A lone tryptophan, set in a helix, marked one side of the binding site studied here on the nucleotide exchange factor GrpE from Sphingomonadaceae. The binder was a nanobody of 114 residues. Every structure and every verdict on binding below came from computation, and none from experiment.

Target sequence: MGTDLNEGENPTAAELAVDYWKLLKVCERMMKSLPEDRRKRAGAQVRFSATRLENHLDVLGIELLTFEGAQFGPELPAIAVNADDFSNAERLEVESAIEPAVIMHGKVVQNAQVMLKESEVNESGN

Starting nanobody: QVQLQESGGGLVQAGGSLRLSCAASGSTLSINAMGWYRQAPGKQREFVAISVGEVTFYAGSVKGRFTISRDNAKNTVYLQMNSLEPEDTAVYYCNVPRILETYWGQGTQVTVSA

Predicted starting complex, target first:
């Protein structure tokens, strides 16, 4: 969808940030399926690219948030894509993000798109 | 990598106030998002608040009672907790969400007695 070059913000930058974020998540998953002797080099490349994206976002005033582990509720800038999987569940939490929330210069410009799970006692001691 | 150090937990009577601090340090010092989660005994860890630049988000259960704030020069986030109730008793964790991972502190115990 078009950017209006007469505006003070560039919404294309936000879209590119989300696309770059998604690509990094795909790369991370693919890296884990490599043989161990290749994982170290691929991992270093993925981390380098993530750091570069973080630095670019910092300059642009863009923040990406997933709210993973948060109890889901109307206060979060997030839309659940699998809400229909839960019939009358009392407590739901964000399991993962399909897309992060985008915050630009102090404003939410895009809600996150998240997958929910039912909350239960966390045996890892968090 | 980012290291987080929480402080300020303790025992307080209901109706009282407490201020938590969390300082971030490490090789990645451009930190624009810092938040707080808490975990009560036998419960899942739950979101409390997050500060992202000039924007803040709060869980409904703490809105109006808790205030998150930041000192960007120190890479430190604060959680001012007023009108504390026994149900606020929990271990409070600071976090820094990053693209590939989220960094967590060790937690600080807050206990609110009736």
């Amino acid at each position: 969808m078009g950017t209006d070059l007469n505006e003070g913000e560039n919404p294309t930058a936000a879209e590119l940030a989300v696309d770059y974020w998604k690509l990094l998540k795909v790369c991370e998953r693919m890296m884990k399926s490599l043989p161990e002797d290749r994982r170290k080099r691929a991992g270093a490349q993925v981390r380098f690219s993530a750091t570069r994206l973080e630095n670019h976002l910092d300059v642009l005033g863009i923040e990406l948030l997933t709210f993973e582990g948060a109890q889901f509720g109307p206060e979060l800038p997030a839309i659940a894509v699998n809400a229909d999987d839960f019939s009358n569940a009392e407590r739901l939490e964000v399991e993962s993000a399909i897309e992060p929330a985008v915050i630009m210069h102090g404003k939410v410009v895009q809600n996150a798109q998240v997958m929910l799970k039912e909350s239960e006692v966390n045996e890892s001691g968090n | 990598q980012v290291q987080l150090q929480e402080s300020g937990g303790g025992l307080v009577q209901a109706g009282g106030s407490l201020r938590l601090s969390c300082a971030a340090s490490g090789s990645t010092l451009s930190i624009n998002a810092m938040g707080w989660y808490r975990q009560a005994p036998g419960k899942q860890r739950e979101f409390v608040a997050i500060s992202v630049g000039e924007v803040t988000f709060y869980a409904g259960s703490v809105k109006g009672r808790f205030t998150i704030s930041r000192d960007n020069a120190k890479n430190t986030v604060y959680l001012q907790m007023n009108s504390l109730e026994p149900e606020d008793t929990a271990v409070y964790y600071c976090n820094v969400p990053r693209i590939l991972e989220t960094y967590w502190g060790q937690g600080t115990q807050v206990t609110v007695s009736a």

Residues were numbered sequentially along each chain, without an antibody numbering scheme. Each mutant was compared with the parent sequence, meaning the best design up to that point, and all mutations were in the nanobody.

## Tyr58Ala

With Tyr58Ala, the nanobody was predicted to bind much as before. This CDR2 tyrosine only grazed the target's Glu75, as did alanine, so the ring apparently added little. The parent sequence was kept.

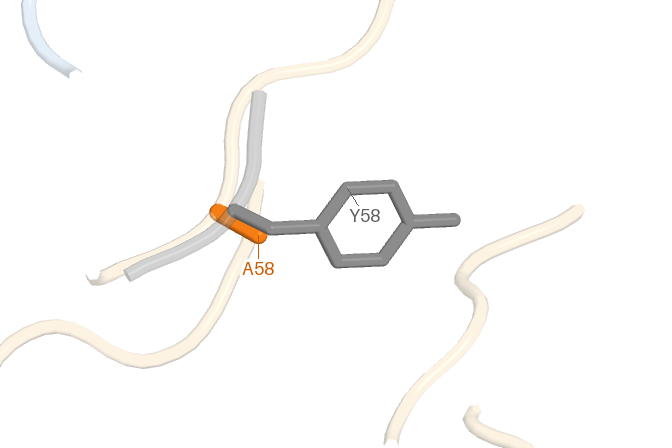
Tyr58Ala, with the old side chain in gray and the new in orange; target residues, blue in these close-ups, were too distant to be drawn. In every panel, a dashed line is a polar contact in that particular model; the text counts only contacts that most of the models share.

## Arg98Gly

In our computational screen, Arg98Gly was predicted to weaken binding and was discarded. The CDR3 arginine had lain against the target's helical Glu54 and formed a salt bridge with it, whereas glycine made no steady contact. New packing by the nanobody's Pro97 and Ile99 evidently did not compensate.

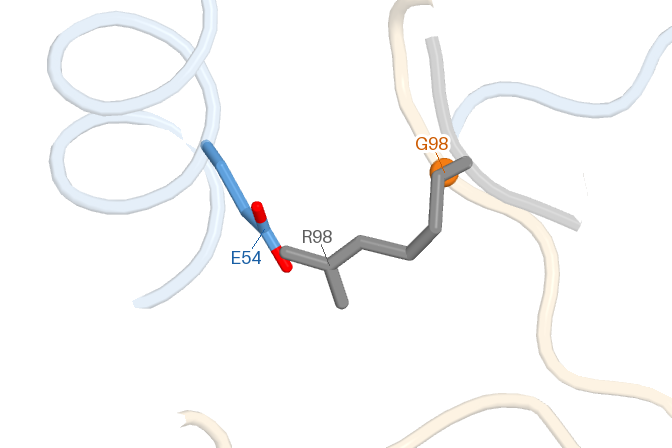
Arg98Gly beside the target's Glu54.

## Phe57Leu

With Phe57Leu, the modelled nanobody held the target less firmly, so phenylalanine stayed. Its ring, in CDR2, had rested on a hydrophobic patch formed by the target's Phe67, Pro77, Ile103 and Val108. Leucine reached only Pro77, suggesting that a smaller nonpolar side chain could not span the patch.

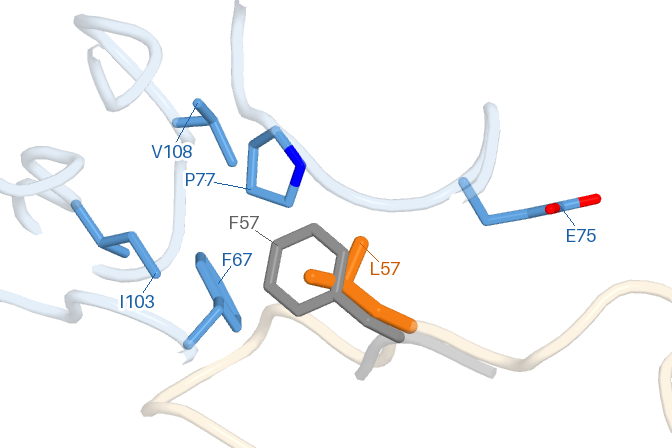
Phe57Leu with the target's Phe67, Glu75, Pro77, Ile103 and Val108.

## Tyr58Phe

The Tyr58Phe mutant was expected to bind about as avidly as the parent sequence, which was retained. Without its hydroxyl, the ring still only brushed the target's Glu75, and small packing changes elsewhere had no evident net effect. As with alanine, the position seemed peripheral.

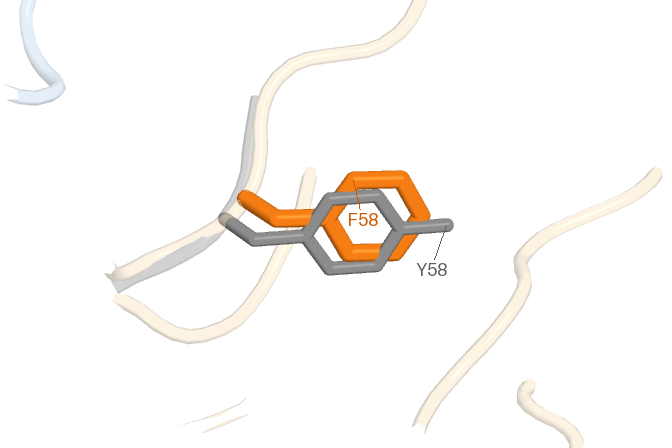
Tyr58Phe, with no target residue near enough to be drawn.

## Arg98Ser

The screen predicted weaker binding for Arg98Ser, and it was set aside. Serine hydrogen-bonded to the target's Glu54 but lacked arginine's salt bridge and packing. The nanobody's Asn32 also lost its contacts with the target's Glu63, although Pro97 gained one with the target's Leu65. A short, neutral donor appeared a poor substitute for a long cation.

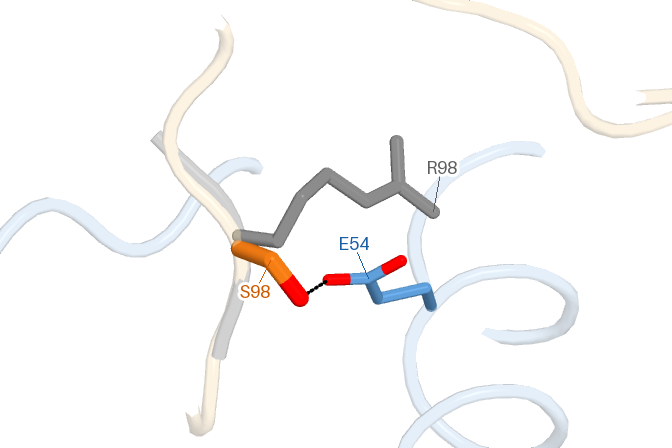
Arg98Ser beside the target's Glu54.

## Ile99Thr

With Ile99Thr, the nanobody had a looser predicted hold on the target, and isoleucine was kept. This CDR3 side chain had packed against Trp21, Leu53 and Glu54 in the target's helices. Threonine preserved the backbone hydrogen bonds to the target's Lys25 and Glu54, added another bond to Glu54 and touched Ala50. Losing the nonpolar contact with Trp21 and Leu53 probably outweighed these gains.

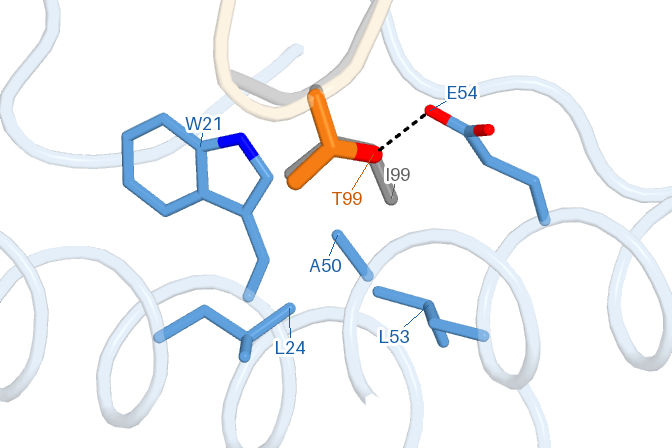
Ile99Thr among the target's Trp21, Leu24, Ala50, Leu53 and Glu54.

## Ile99Arg

With Ile99Arg, the nanobody was predicted to bind far less avidly, and the mutation was dropped. No reliable binding arrangement emerged, so its contacts could not be read. A long, charged side chain plausibly did not suit the nonpolar space by the target's Trp21 and Leu53, despite the nearby Glu54.

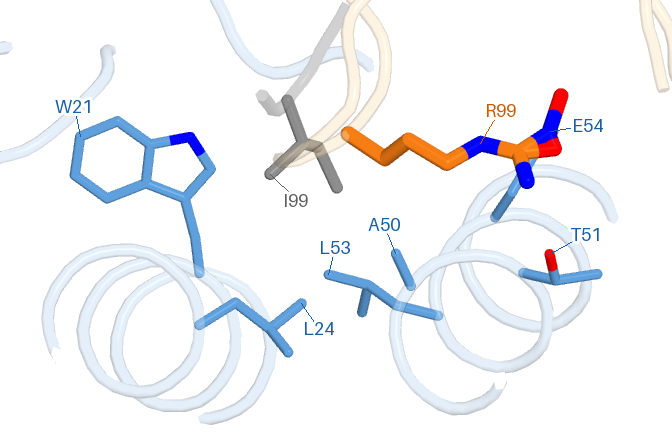
Ile99Arg with the target's Trp21, Leu24, Ala50, Thr51, Leu53 and Glu54.

## Arg98Asn

In the screen, Arg98Asn was predicted to weaken binding severely and was not adopted. Asparagine scarcely reached the target's Glu54. Like glycine and serine, it removed the salt bridge, the likely common cost, but the contacts did not explain why it fared worse than either.

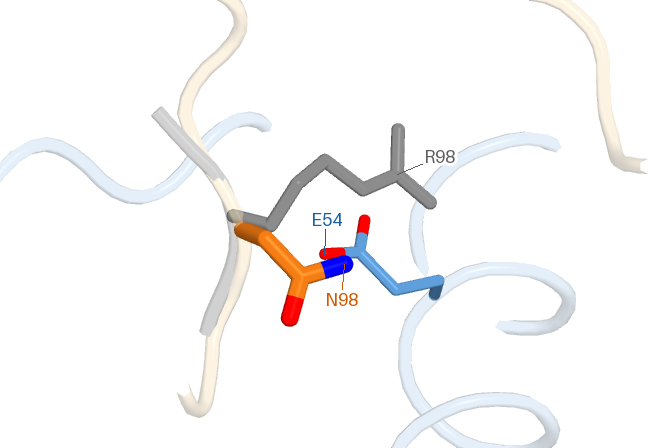
Arg98Asn beside the target's Glu54.

## Ser30Thr

With Ser30Thr, the modelled nanobody held the target about as firmly, and the parent sequence stood. Serine and threonine at this CDR1 position both made only glancing contact with the target's Asp58, so the added methyl group seemed to find nothing to engage.

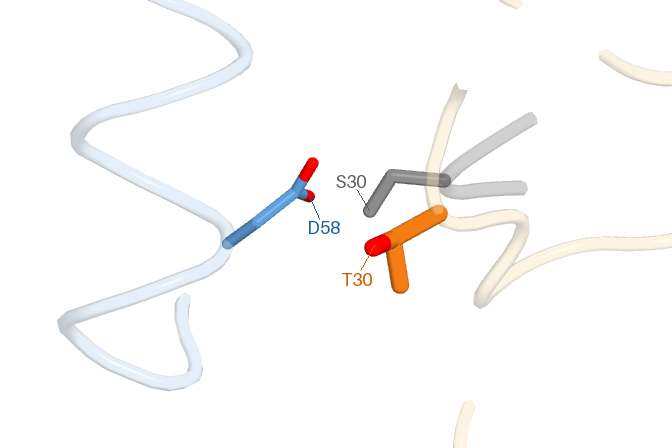
Ser30Thr near the target's Asp58.

## Phe57Asn

The Phe57Asn mutant was expected to bind much less avidly and was rejected. Asparagine abandoned the hydrophobic patch for the target's Glu75, hydrogen-bonding to its backbone. The whole nanobody shifted, and its Tyr37, Phe47 and Ile99 lost contacts with the target's Glu68, Ala70 and Lys25, respectively. Together with the leucine result, this suggested that the ring helped seat the nanobody.

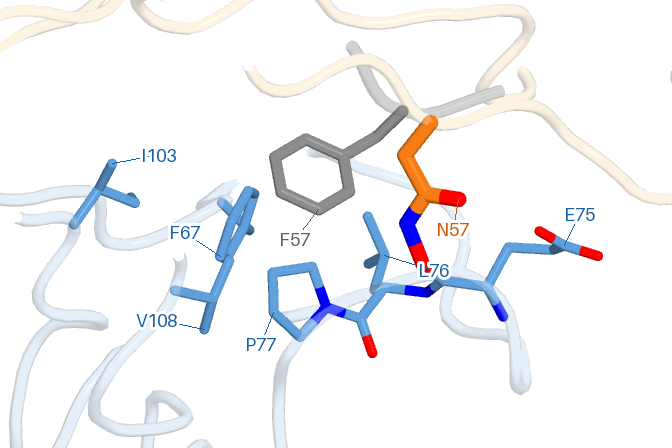
Phe57Asn with the target's Phe67, Glu75, Leu76, Pro77, Ile103 and Val108.

## Ala33Thr

Our screen predicted essentially unchanged binding for Ala33Thr, so it was not carried forward. The CDR1 alanine had lightly touched Glu63 and Leu65 on a strand of the target. Threonine hydrogen-bonded to Glu63, but such a bond may do little more than replace one with water.

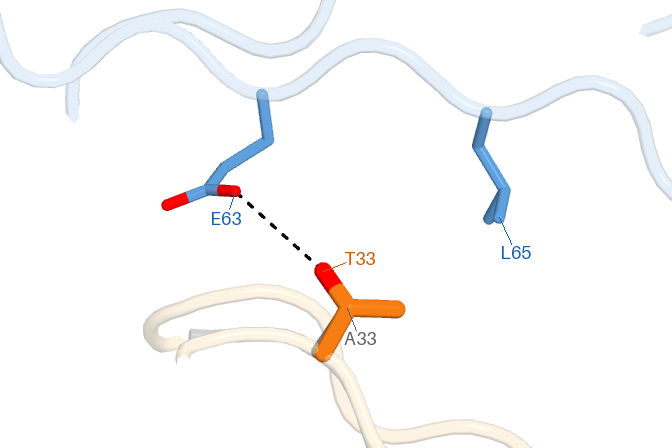
Ala33Thr beside the target's Glu63 and Leu65.

## Ala33Gln

With Ala33Gln, the nanobody was predicted to hold the target more firmly, and this mutant became the parent sequence. Like threonine, glutamine hydrogen-bonded to the target's Glu63, but it also bonded to the backbone of Leu64 and packed against Leu65. Its greater reach along the strand probably made the difference, although the framework's Gln44 also gained a hydrogen bond to the target's Glu120.

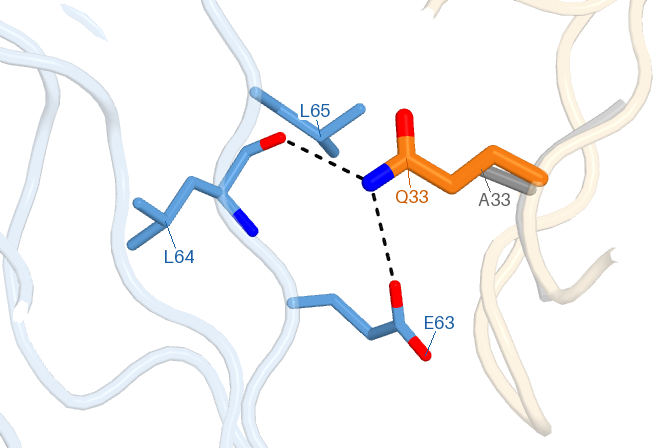
Ala33Gln with the target's Glu63, Leu64 and Leu65.

## Gly53Arg

With Gly53Arg, added to Ala33Gln, the nanobody was expected to bind more avidly, and the double mutant became the parent sequence. The CDR2 glycine had made no lasting contact. Arginine formed salt bridges with the target's Asp58 and Glu63, hydrogen-bonded to the Asp58 backbone and lay against Gly61 and Glu63. A long cation apparently suited this acidic stretch between helix and strand. The nanobody's Leu29 also gained packing on the target's Thr51 and Glu54.

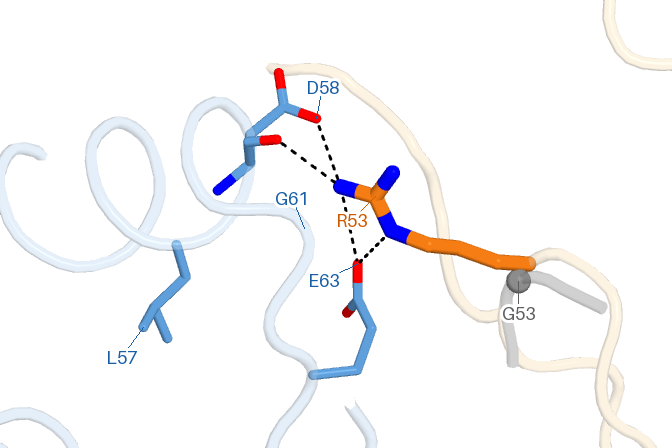
Gly53Arg with the target's Leu57, Asp58, Gly61 and Glu63.

## Val55Ile

In the computational screen, Val55Ile left predicted binding about the same and was not retained. The CDR2 valine had rested on the target's Gly106, and isoleucine reached Ile103 as well. That extra contact, perhaps too marginal, brought no evident benefit.

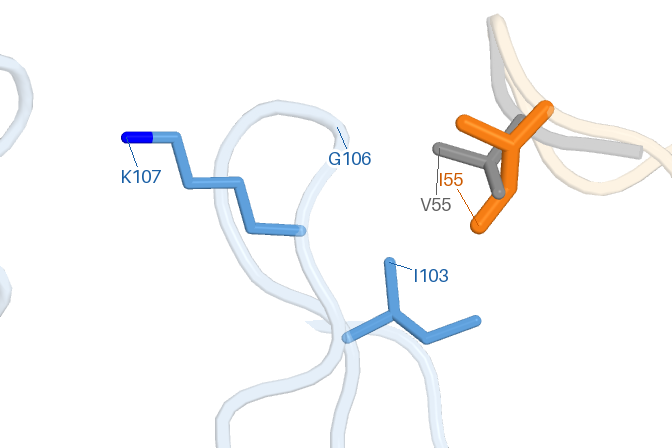
Val55Ile near the target's Ile103, Gly106 and Lys107.

## Leu100Ile

With Leu100Ile, the nanobody's modelled grip was little changed, and leucine stayed. In the parent sequence, this CDR3 residue lay against the target's Glu28, Val46, Arg47 and Ala50. Isoleucine kept all but Arg47, suggesting that this helical surface accepted either branching pattern.

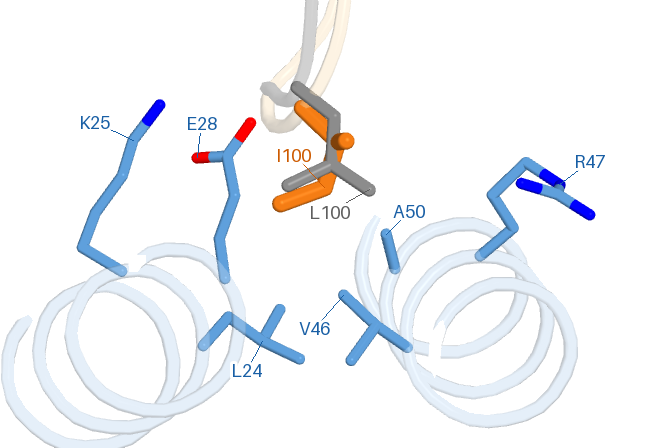
Leu100Ile among the target's Leu24, Lys25, Glu28, Val46, Arg47 and Ala50.

## Leu29Ile

The Leu29Ile mutant was predicted to bind much like the parent sequence, which was kept. In CDR1, isoleucine traded leucine's contacts with the target's Thr51 and Glu54 for one with Asn55, while the nanobody's Leu100 lost touch with the target's Glu28. This polar face of the helix seemed indifferent to the exchange.

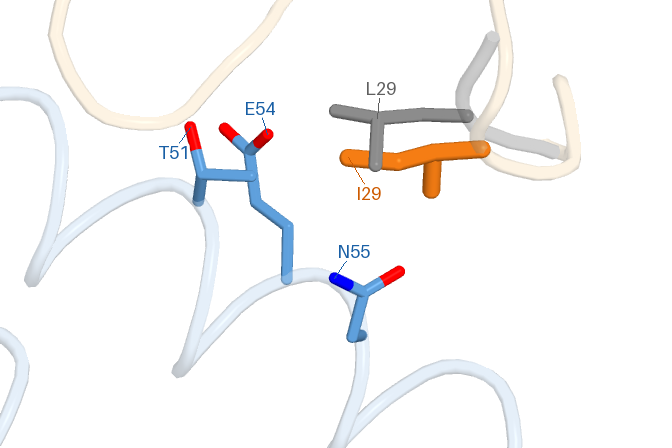
Leu29Ile beside the target's Thr51, Glu54 and Asn55.

## The resulting design and the target's preferences

The best design carried Ala33Gln and Gly53Arg. Its modelled interface was confident, and it was predicted to bind far better than the starting nanobody.

Final sequence: QVQLQESGGGLVQAGGSLRLSCAASGSTLSINQMGWYRQAPGKQREFVAISVREVTFYAGSVKGRFTISRDNAKNTVYLQMNSLEPEDTAVYYCNVPRILETYWGQGTQVTVSA

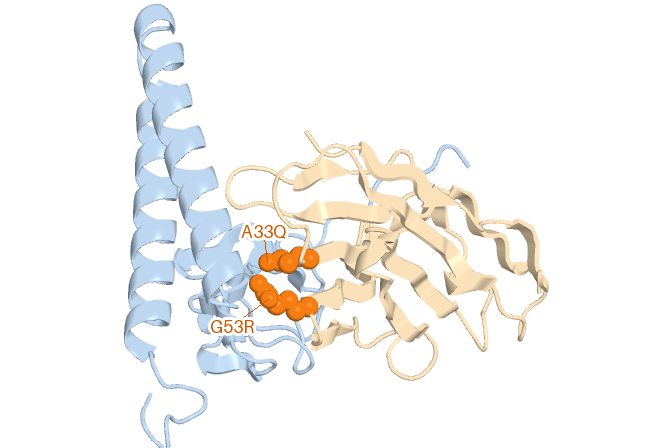
The final complex, with the target in pale blue, the nanobody in pale orange and the side chains of Gln33 and Arg53 as orange spheres.

The predictions favored a nanobody with two hydrophobic anchors: phenylalanine at position 57, across the target's Phe67, Pro77, Ile103 and Val108, and isoleucine at position 99, against the target's Trp21 and Leu53. Between these patches they favored long polar side chains, with glutamine at 33 reaching along the target's strand from Glu63 to Leu65, and arginine at 53 pairing with the target's Asp58 and Glu63. They also favored keeping arginine at 98, although its salt bridge to the target's Glu54 was not among the final model's contacts.

The nanobody's positions 29, 30, 55 and 100 tolerated conservative changes, and 58 tolerated even the loss of its ring, all without predicted gain. The changes to avoid, by these predictions, were smaller or polar residues at 57, polar or charged residues at 99, and short, neutral residues at 98, where even a new hydrogen bond did not make up for the contacts given away.